A nanobody against the damage-inducible protein CinA

We start with a nanobody of 118 residues, set against the damage-inducible protein CinA from Alphaproteobacteria.

The target: MYPDDIMALATNVLKKARDGKHLIAVAESCTGGLVSGALTAIDGSSAVFDCGFTTYSYKAKSSLLGVPQGMLVEHGAVSEQVALLMAEGALSASNADIAVAITGIAGPGGGTDEKPVGLVCFAVARIGFKTKTKECLFENTGRDSIRMESVKQALSMLESSL

The starting nanobody: EVQLQASGGGLVQPGGSLRLSCAASGITRPGYDMSWYRQAPGKQREVVATITVTLRTEYQDSVEGRFTISRDMAKNTVYLQMNSLKPEDTAVYFCNAKQRRGEPREYWGQGTQVTVSS

Here is the predicted structure of the unmutated complex.
């Protein structure tokens, strides 16, 4: 289902979370649940995976994750500011100690000159640590490719923060 | 039960500094946003500074740049470093914990007096 490198990352994330007794939440937009799927594809994930949120619309980001509507209007959903708020919202709405958020433009539509297809923003929020954000511009080789690069990046950020 | 113990108040001259501490006990999991409030005589209690579980801070306009809120998650303690103190900072200072996960809960400590006078 997933490439071997993604499965290896997911395995290591779960091992680190288990060793540290952490619970993980995921807040996804453009990845549609693929990050949650990668983590849950591994046996024993229920010990460390709390929940995933797939918040595609502005209203879902606001109502489920508490992202202020003004921030969505000002920065757009694909921004480091919104990714940060999605990750922190996932912490508040779950039992997790660490949450990763992914929001981006997987295409083929939805891009602009300022925010092209392949632009994806990430955040990792962890209780007791300042939330880290990252912006990536992936090569536009297709919707599926951009979504899979986003899964790999989100898992890498989780691994580094654990 | 969560209990908050505030300390560090006192009498200080204008321009001086104080550091307030608030130790929290009875917390089974660190899921609380922590705040300092103050109440001057005859005035309503007002928020001074807040620090979240992800260490984001917010300040009342009148204290920004002079006060710094910080926390030690391992000790369940929040601090307020107060620099460049002014007579209008005179108040009883209270620490507050707000649980954001699950059912909302709010806890208050006993106040500590800060007096800024020449």

Residues are numbered sequentially along each chain, not by an antibody scheme. The structures and binding effects that follow may be plausible, but all are computed and none is measured.

The nanobody touches the target with all three CDR loops. In CDR1, Arg29 hydrogen-bonds to the backbone of the target's Asn95 and forms a salt bridge with Asp97, while Pro30 rests on Ile127. In CDR2, Val53 also meets Ile127 and makes a backbone hydrogen bond with Gly128, and Leu55 lies along the target loop from Gly128 to Lys130. Thr54 and Arg56 share the target's Glu88, on a helix, through a hydrogen bond and a salt bridge. Framework Met73 touches Gly128, and CDR3's Arg101 reaches Asn95 and the backbone of Ala96.

Each variant changes one nanobody residue and is compared with the best design so far, which we call the template.

With Leu55Gln, the binder likely ranks below the template. Glutamine touches the same target residues as leucine, Gly128, Phe129 and Lys130, so perhaps this surface suits a nonpolar side chain better than an amide. Elsewhere, Arg29 loses its hydrogen bond to the target's Asn95.

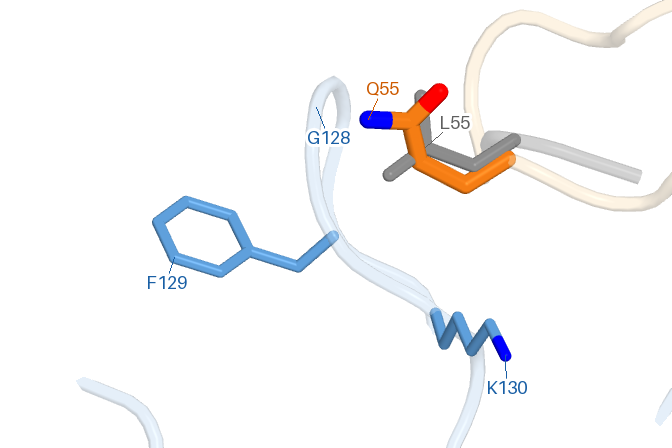
Leu55Gln beside the target's Gly128, Phe129 and Lys130, with the old side chain gray, the new one orange and target residues blue. Each close-up shows one of several predicted models, with close polar atoms joined by dashes; a bond that most other predictions lack is treated as absent in the text.

Predicted affinity after Pro30Thr stands about level with the template's. Threonine only grazes the target's Ile127, where proline rested against it. The Arg29 hydrogen bond disappears here too, so neither contact seems essential.

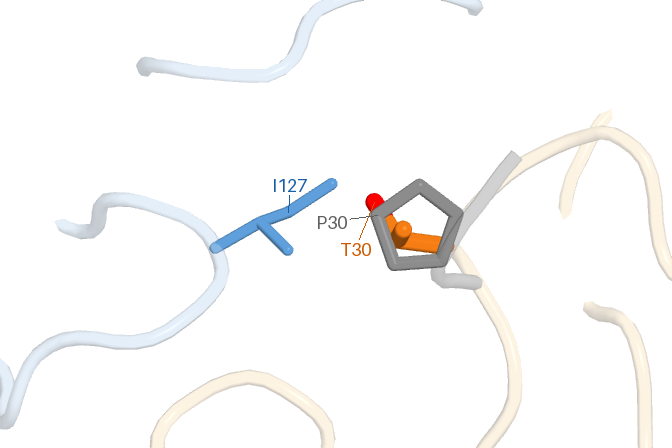
Pro30Thr with the target's Ile127.

Relative to the template, Thr54Arg makes the modelled interaction far weaker. Threonine sits against the target's Glu88 and hydrogen-bonds to it. Arginine might seem a natural partner for glutamate, yet this variant has no reliable pose. The long side chain may simply lack room.

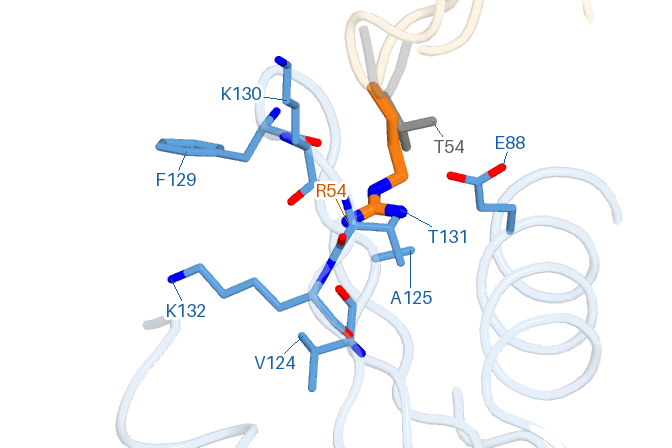
Thr54Arg laid onto the template's pose, with target residues including Glu88, Phe129 and Thr131.

The Leu55Arg variant is expected to bind less tightly than the template. Arginine adds a hydrogen bond to the backbone of the target's Gly128, but gives up leucine's contact with Phe129 and Lys130. The new bond apparently does not repay the loss of nonpolar packing.

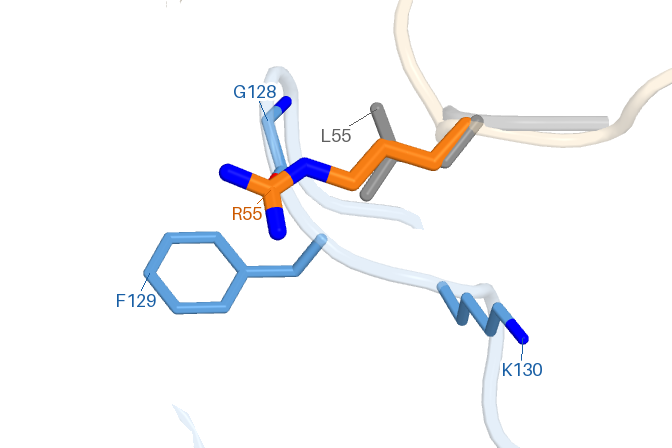
Leu55Arg with the target's Gly128, Phe129 and Lys130.

Against the target, Arg101Tyr makes for a binder predicted to be about unchanged. Tyrosine keeps the contact with the target's Asn95 and adds Ser94, while the hydrogen bond to Ala96 goes. The trade looks even, and we keep arginine.

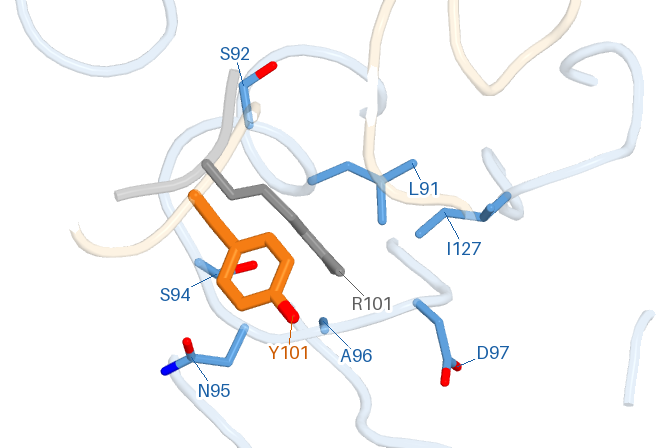
Arg101Tyr with target residues including Ser94, Asn95 and Ala96.

With Gly102Leu, the binder likely ranks above the template. Glycine has no lasting contact, whereas leucine lies against the target's Ala93 and Ser94 and forms a backbone hydrogen bond with Ser92. Its CDR3 neighbours join in: Arg100 touches Ser92, and Arg101 bonds to it backbone to backbone. Replacing flexible glycine with a side chain that can pack probably settles the loop at the end of this helix. This becomes the template.

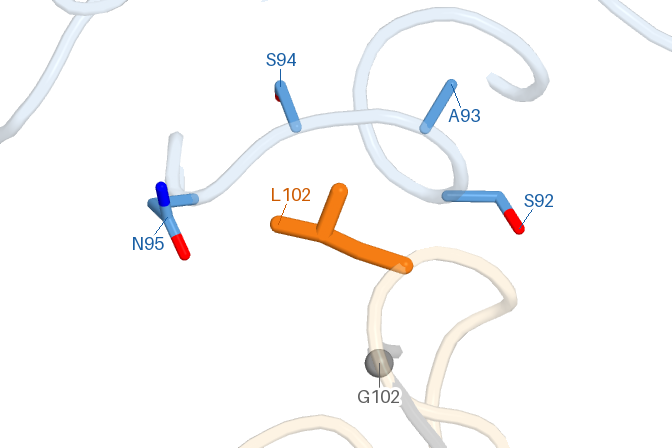
Gly102Leu with the target's Ser92, Ala93, Ser94 and Asn95.

Computed affinity after Tyr32Phe stands roughly level with the template's. Neither ring holds a steady contact with the target, so removing the hydroxyl has little to act on. Leu102 picks up the target's Asn95 without evident benefit, and tyrosine stays.

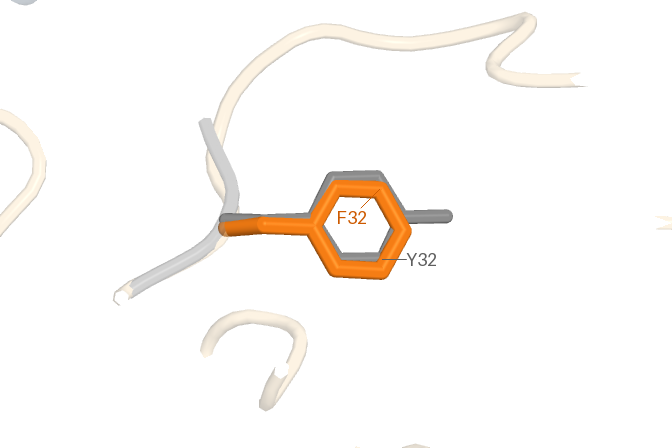
Tyr32Phe, with no target residue near enough to be drawn.

Relative to the template, Leu102Gln makes the predicted interaction weaker. Glutamine keeps none of leucine's hold on the target's Ser92, Ala93 and Ser94, and Arg100 and Arg101 lose their contacts with Ser92 as well. Merely having a side chain here seems insufficient; leucine's nonpolar character probably matters.

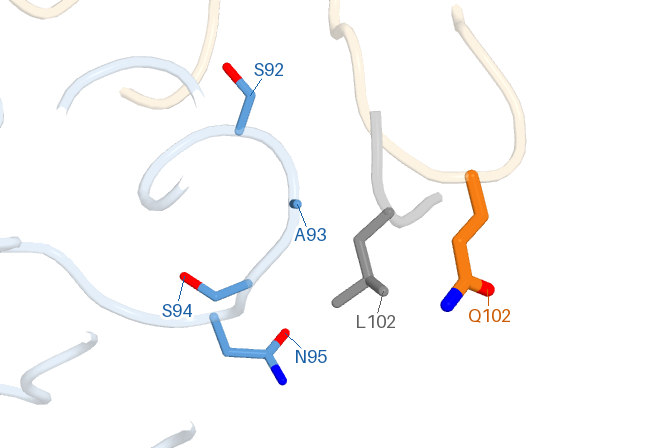
Leu102Gln with the target's Ser92, Ala93, Ser94 and Asn95.

The Gly31Ala variant is expected to bind about as well as the template. Both residues only brush the target's Ile127. Arg100 and Arg101 again lose their contacts with Ser92, this time at no clear cost, which cautions us against explaining a result by those contacts alone. We keep glycine.

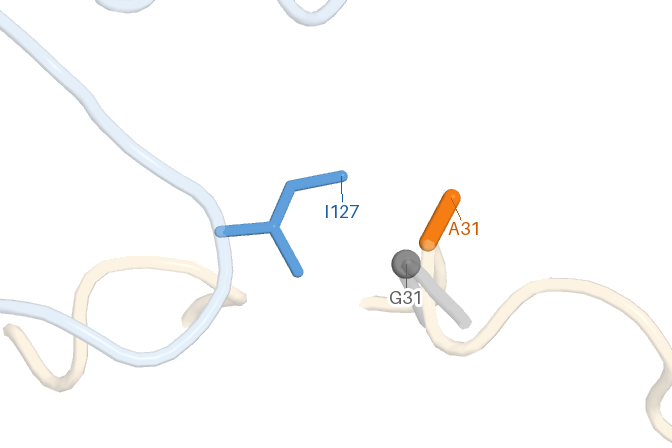
Gly31Ala with the target's Ile127.

Against the target, Thr54Arg, now on the template carrying Leu102, makes for a far worse binder in the prediction. Again threonine's fit against the target's Glu88 gives way to a model with no dependable pose. The improved CDR3 does not rescue it.

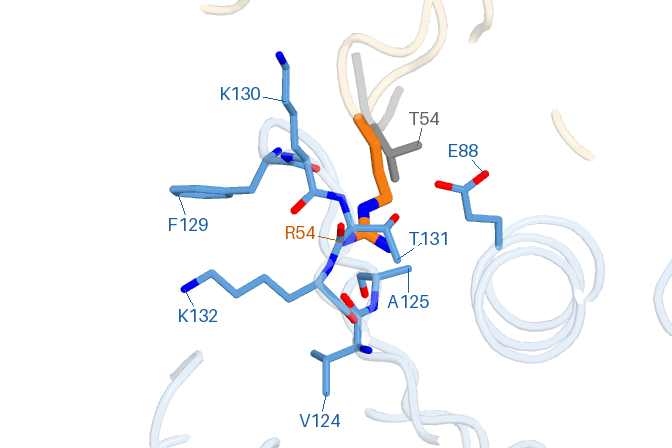
Thr54Arg superimposed on the Leu102 template's pose, with target residues including Glu88, Ala125 and Lys130.

With Val53Trp, the binder likely ranks below the template. Tryptophan keeps valine's contact with the target's Ile127 and the backbone bond to Gly128, and extends to Leu91 and Ser92. Meanwhile Arg100 leaves Ser92, and Arg101 swaps its bond there for its earlier contacts with Asn95 and Ala96. The large ring may crowd CDR3, so touching more of the target need not help.

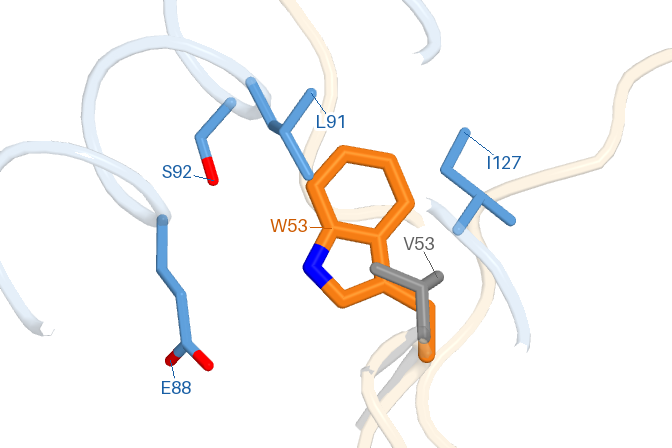
Val53Trp with the target's Glu88, Leu91, Ser92 and Ile127.

Predicted affinity after Gly31Ile stands above the template's. Glycine brushes the target's Ile127, and isoleucine makes no steady contact at all. The gain appears next door, where Tyr32 now lies against the target's Leu91 and Ser92 and hydrogen-bonds to the backbone of Leu91, although Leu55 slips off Phe129. Plausibly the bulky, branched residue reshapes CDR1 in a way alanine does not. We carry Ile31 forward with Leu102.

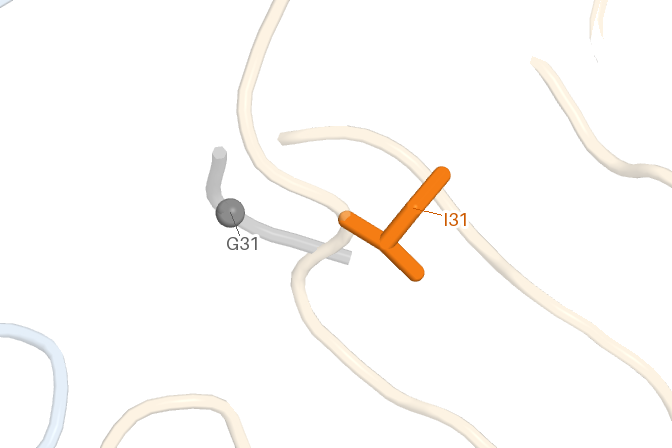
Gly31Ile, with the old binder laid onto the new pose and no target residue near enough to be drawn.

Relative to the template, Arg100Tyr makes the modelled interaction weaker. By now Arg100 runs along the target's Ser92, Ser94 and Asn95 and hydrogen-bonds to the backbone of Ser94. Tyrosine retains only Ser92. Arg101 and Leu102 each lose a hydrogen bond to Ser92, and Leu102 leaves Ser94. A flexible hydrogen-bond donor seems to follow this loop better than a rigid ring.

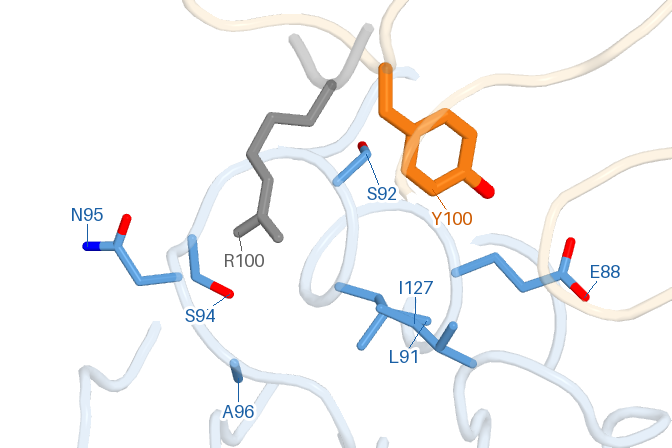
Arg100Tyr with target residues including Ser92, Ser94 and Asn95.

The Thr54Ser variant is predicted to bind less tightly than the template. Serine still touches the target's Glu88 but loses the hydrogen bond, despite having a hydroxyl of its own. Threonine's methyl group may hold that hydroxyl in position.

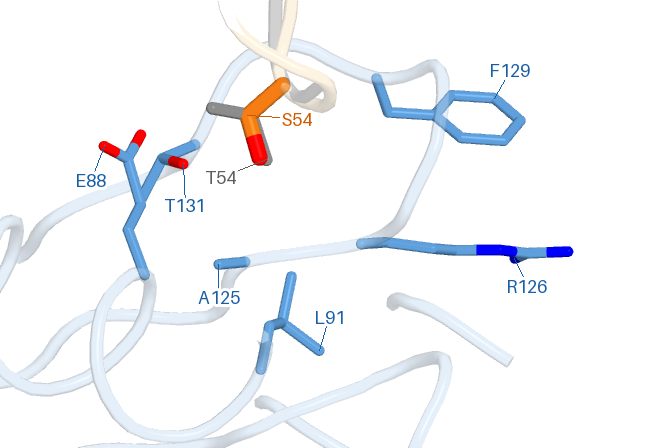
Thr54Ser with target residues including Glu88, Leu91 and Phe129.

Against the target, Leu55Ser makes for a worse binder, as computed. In this template leucine touches only the target's Gly128. Serine loses that contact, and the nanobody's Met73 comes away from Gly128 too. Like glutamine and arginine, serine is polar, which supports a preference for nonpolar packing here.

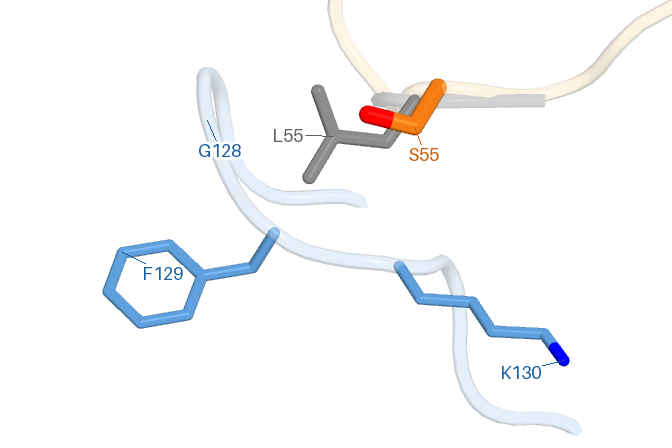
Leu55Ser with the target's Gly128, Phe129 and Lys130.

With Tyr32Phe, now beside Ile31, the binder likely ranks above the template. Phenylalanine gives up the hydrogen bond to the target's Leu91, but stays against Leu91 and Ser92 and adds Ile127. Arg100 gains hydrogen bonds to the backbones of Leu91, Asn95 and Ala96, so removing the hydroxyl may free room for it. A change that was neutral with the ring away from the target appears to help once the ring is in the interface. We keep it.

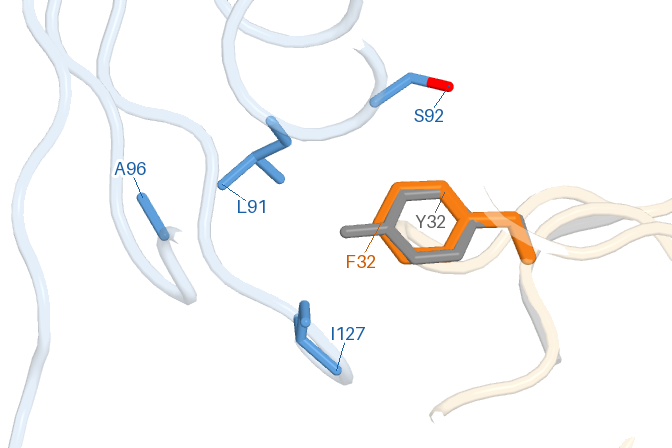
Tyr32Phe with the target's Leu91, Ser92, Ala96 and Ile127.

The best design overall therefore carries Gly31Ile, Tyr32Phe and Gly102Leu. It is predicted to bind far better than the start, and its interface is modelled with confidence.

The final sequence: EVQLQASGGGLVQPGGSLRLSCAASGITRPIFDMSWYRQAPGKQREVVATITVTLRTEYQDSVEGRFTISRDMAKNTVYLQMNSLKPEDTAVYFCNAKQRRLEPREYWGQGTQVTVSS

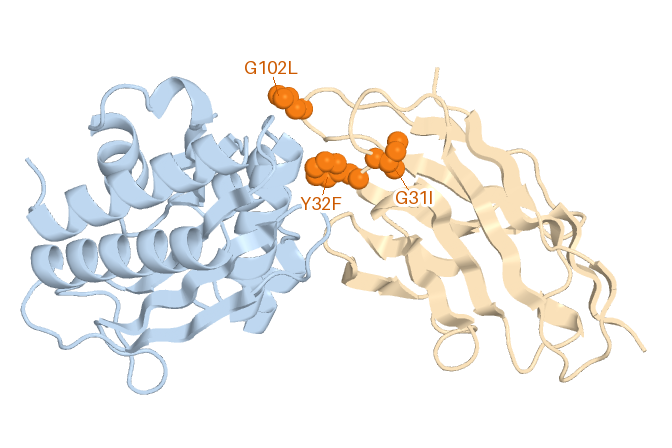
The whole final complex, with the target pale blue, the binder pale orange and side chains that differ from the start as orange spheres.

So what does this target want? Around its Glu88, the predictions favor threonine at binder position 54, with Arg56 supplying a salt bridge and touching Leu84. Along its Ile127 and Gly128, they favor modest nonpolar side chains, Val53 and Leu55, alongside Met73. Over Leu91, Ser92 and Ile127 they favor Phe32, with Ile31 apparently positioning the ring.

From Leu91 to Ala96, the target offers mainly backbone for hydrogen bonding. Here the predictions favor a long, flexible donor, Arg100, and a nonpolar Leu102. Arg101 ends up bonding to Ser92 and the backbones of Ser63 and Leu64, and its tolerance of tyrosine is known only from the starting design.

They disfavor arginine at 54 most strongly, and also serine there, polar residues at 55, tryptophan at 53, tyrosine at 100, and glycine or glutamine at 102.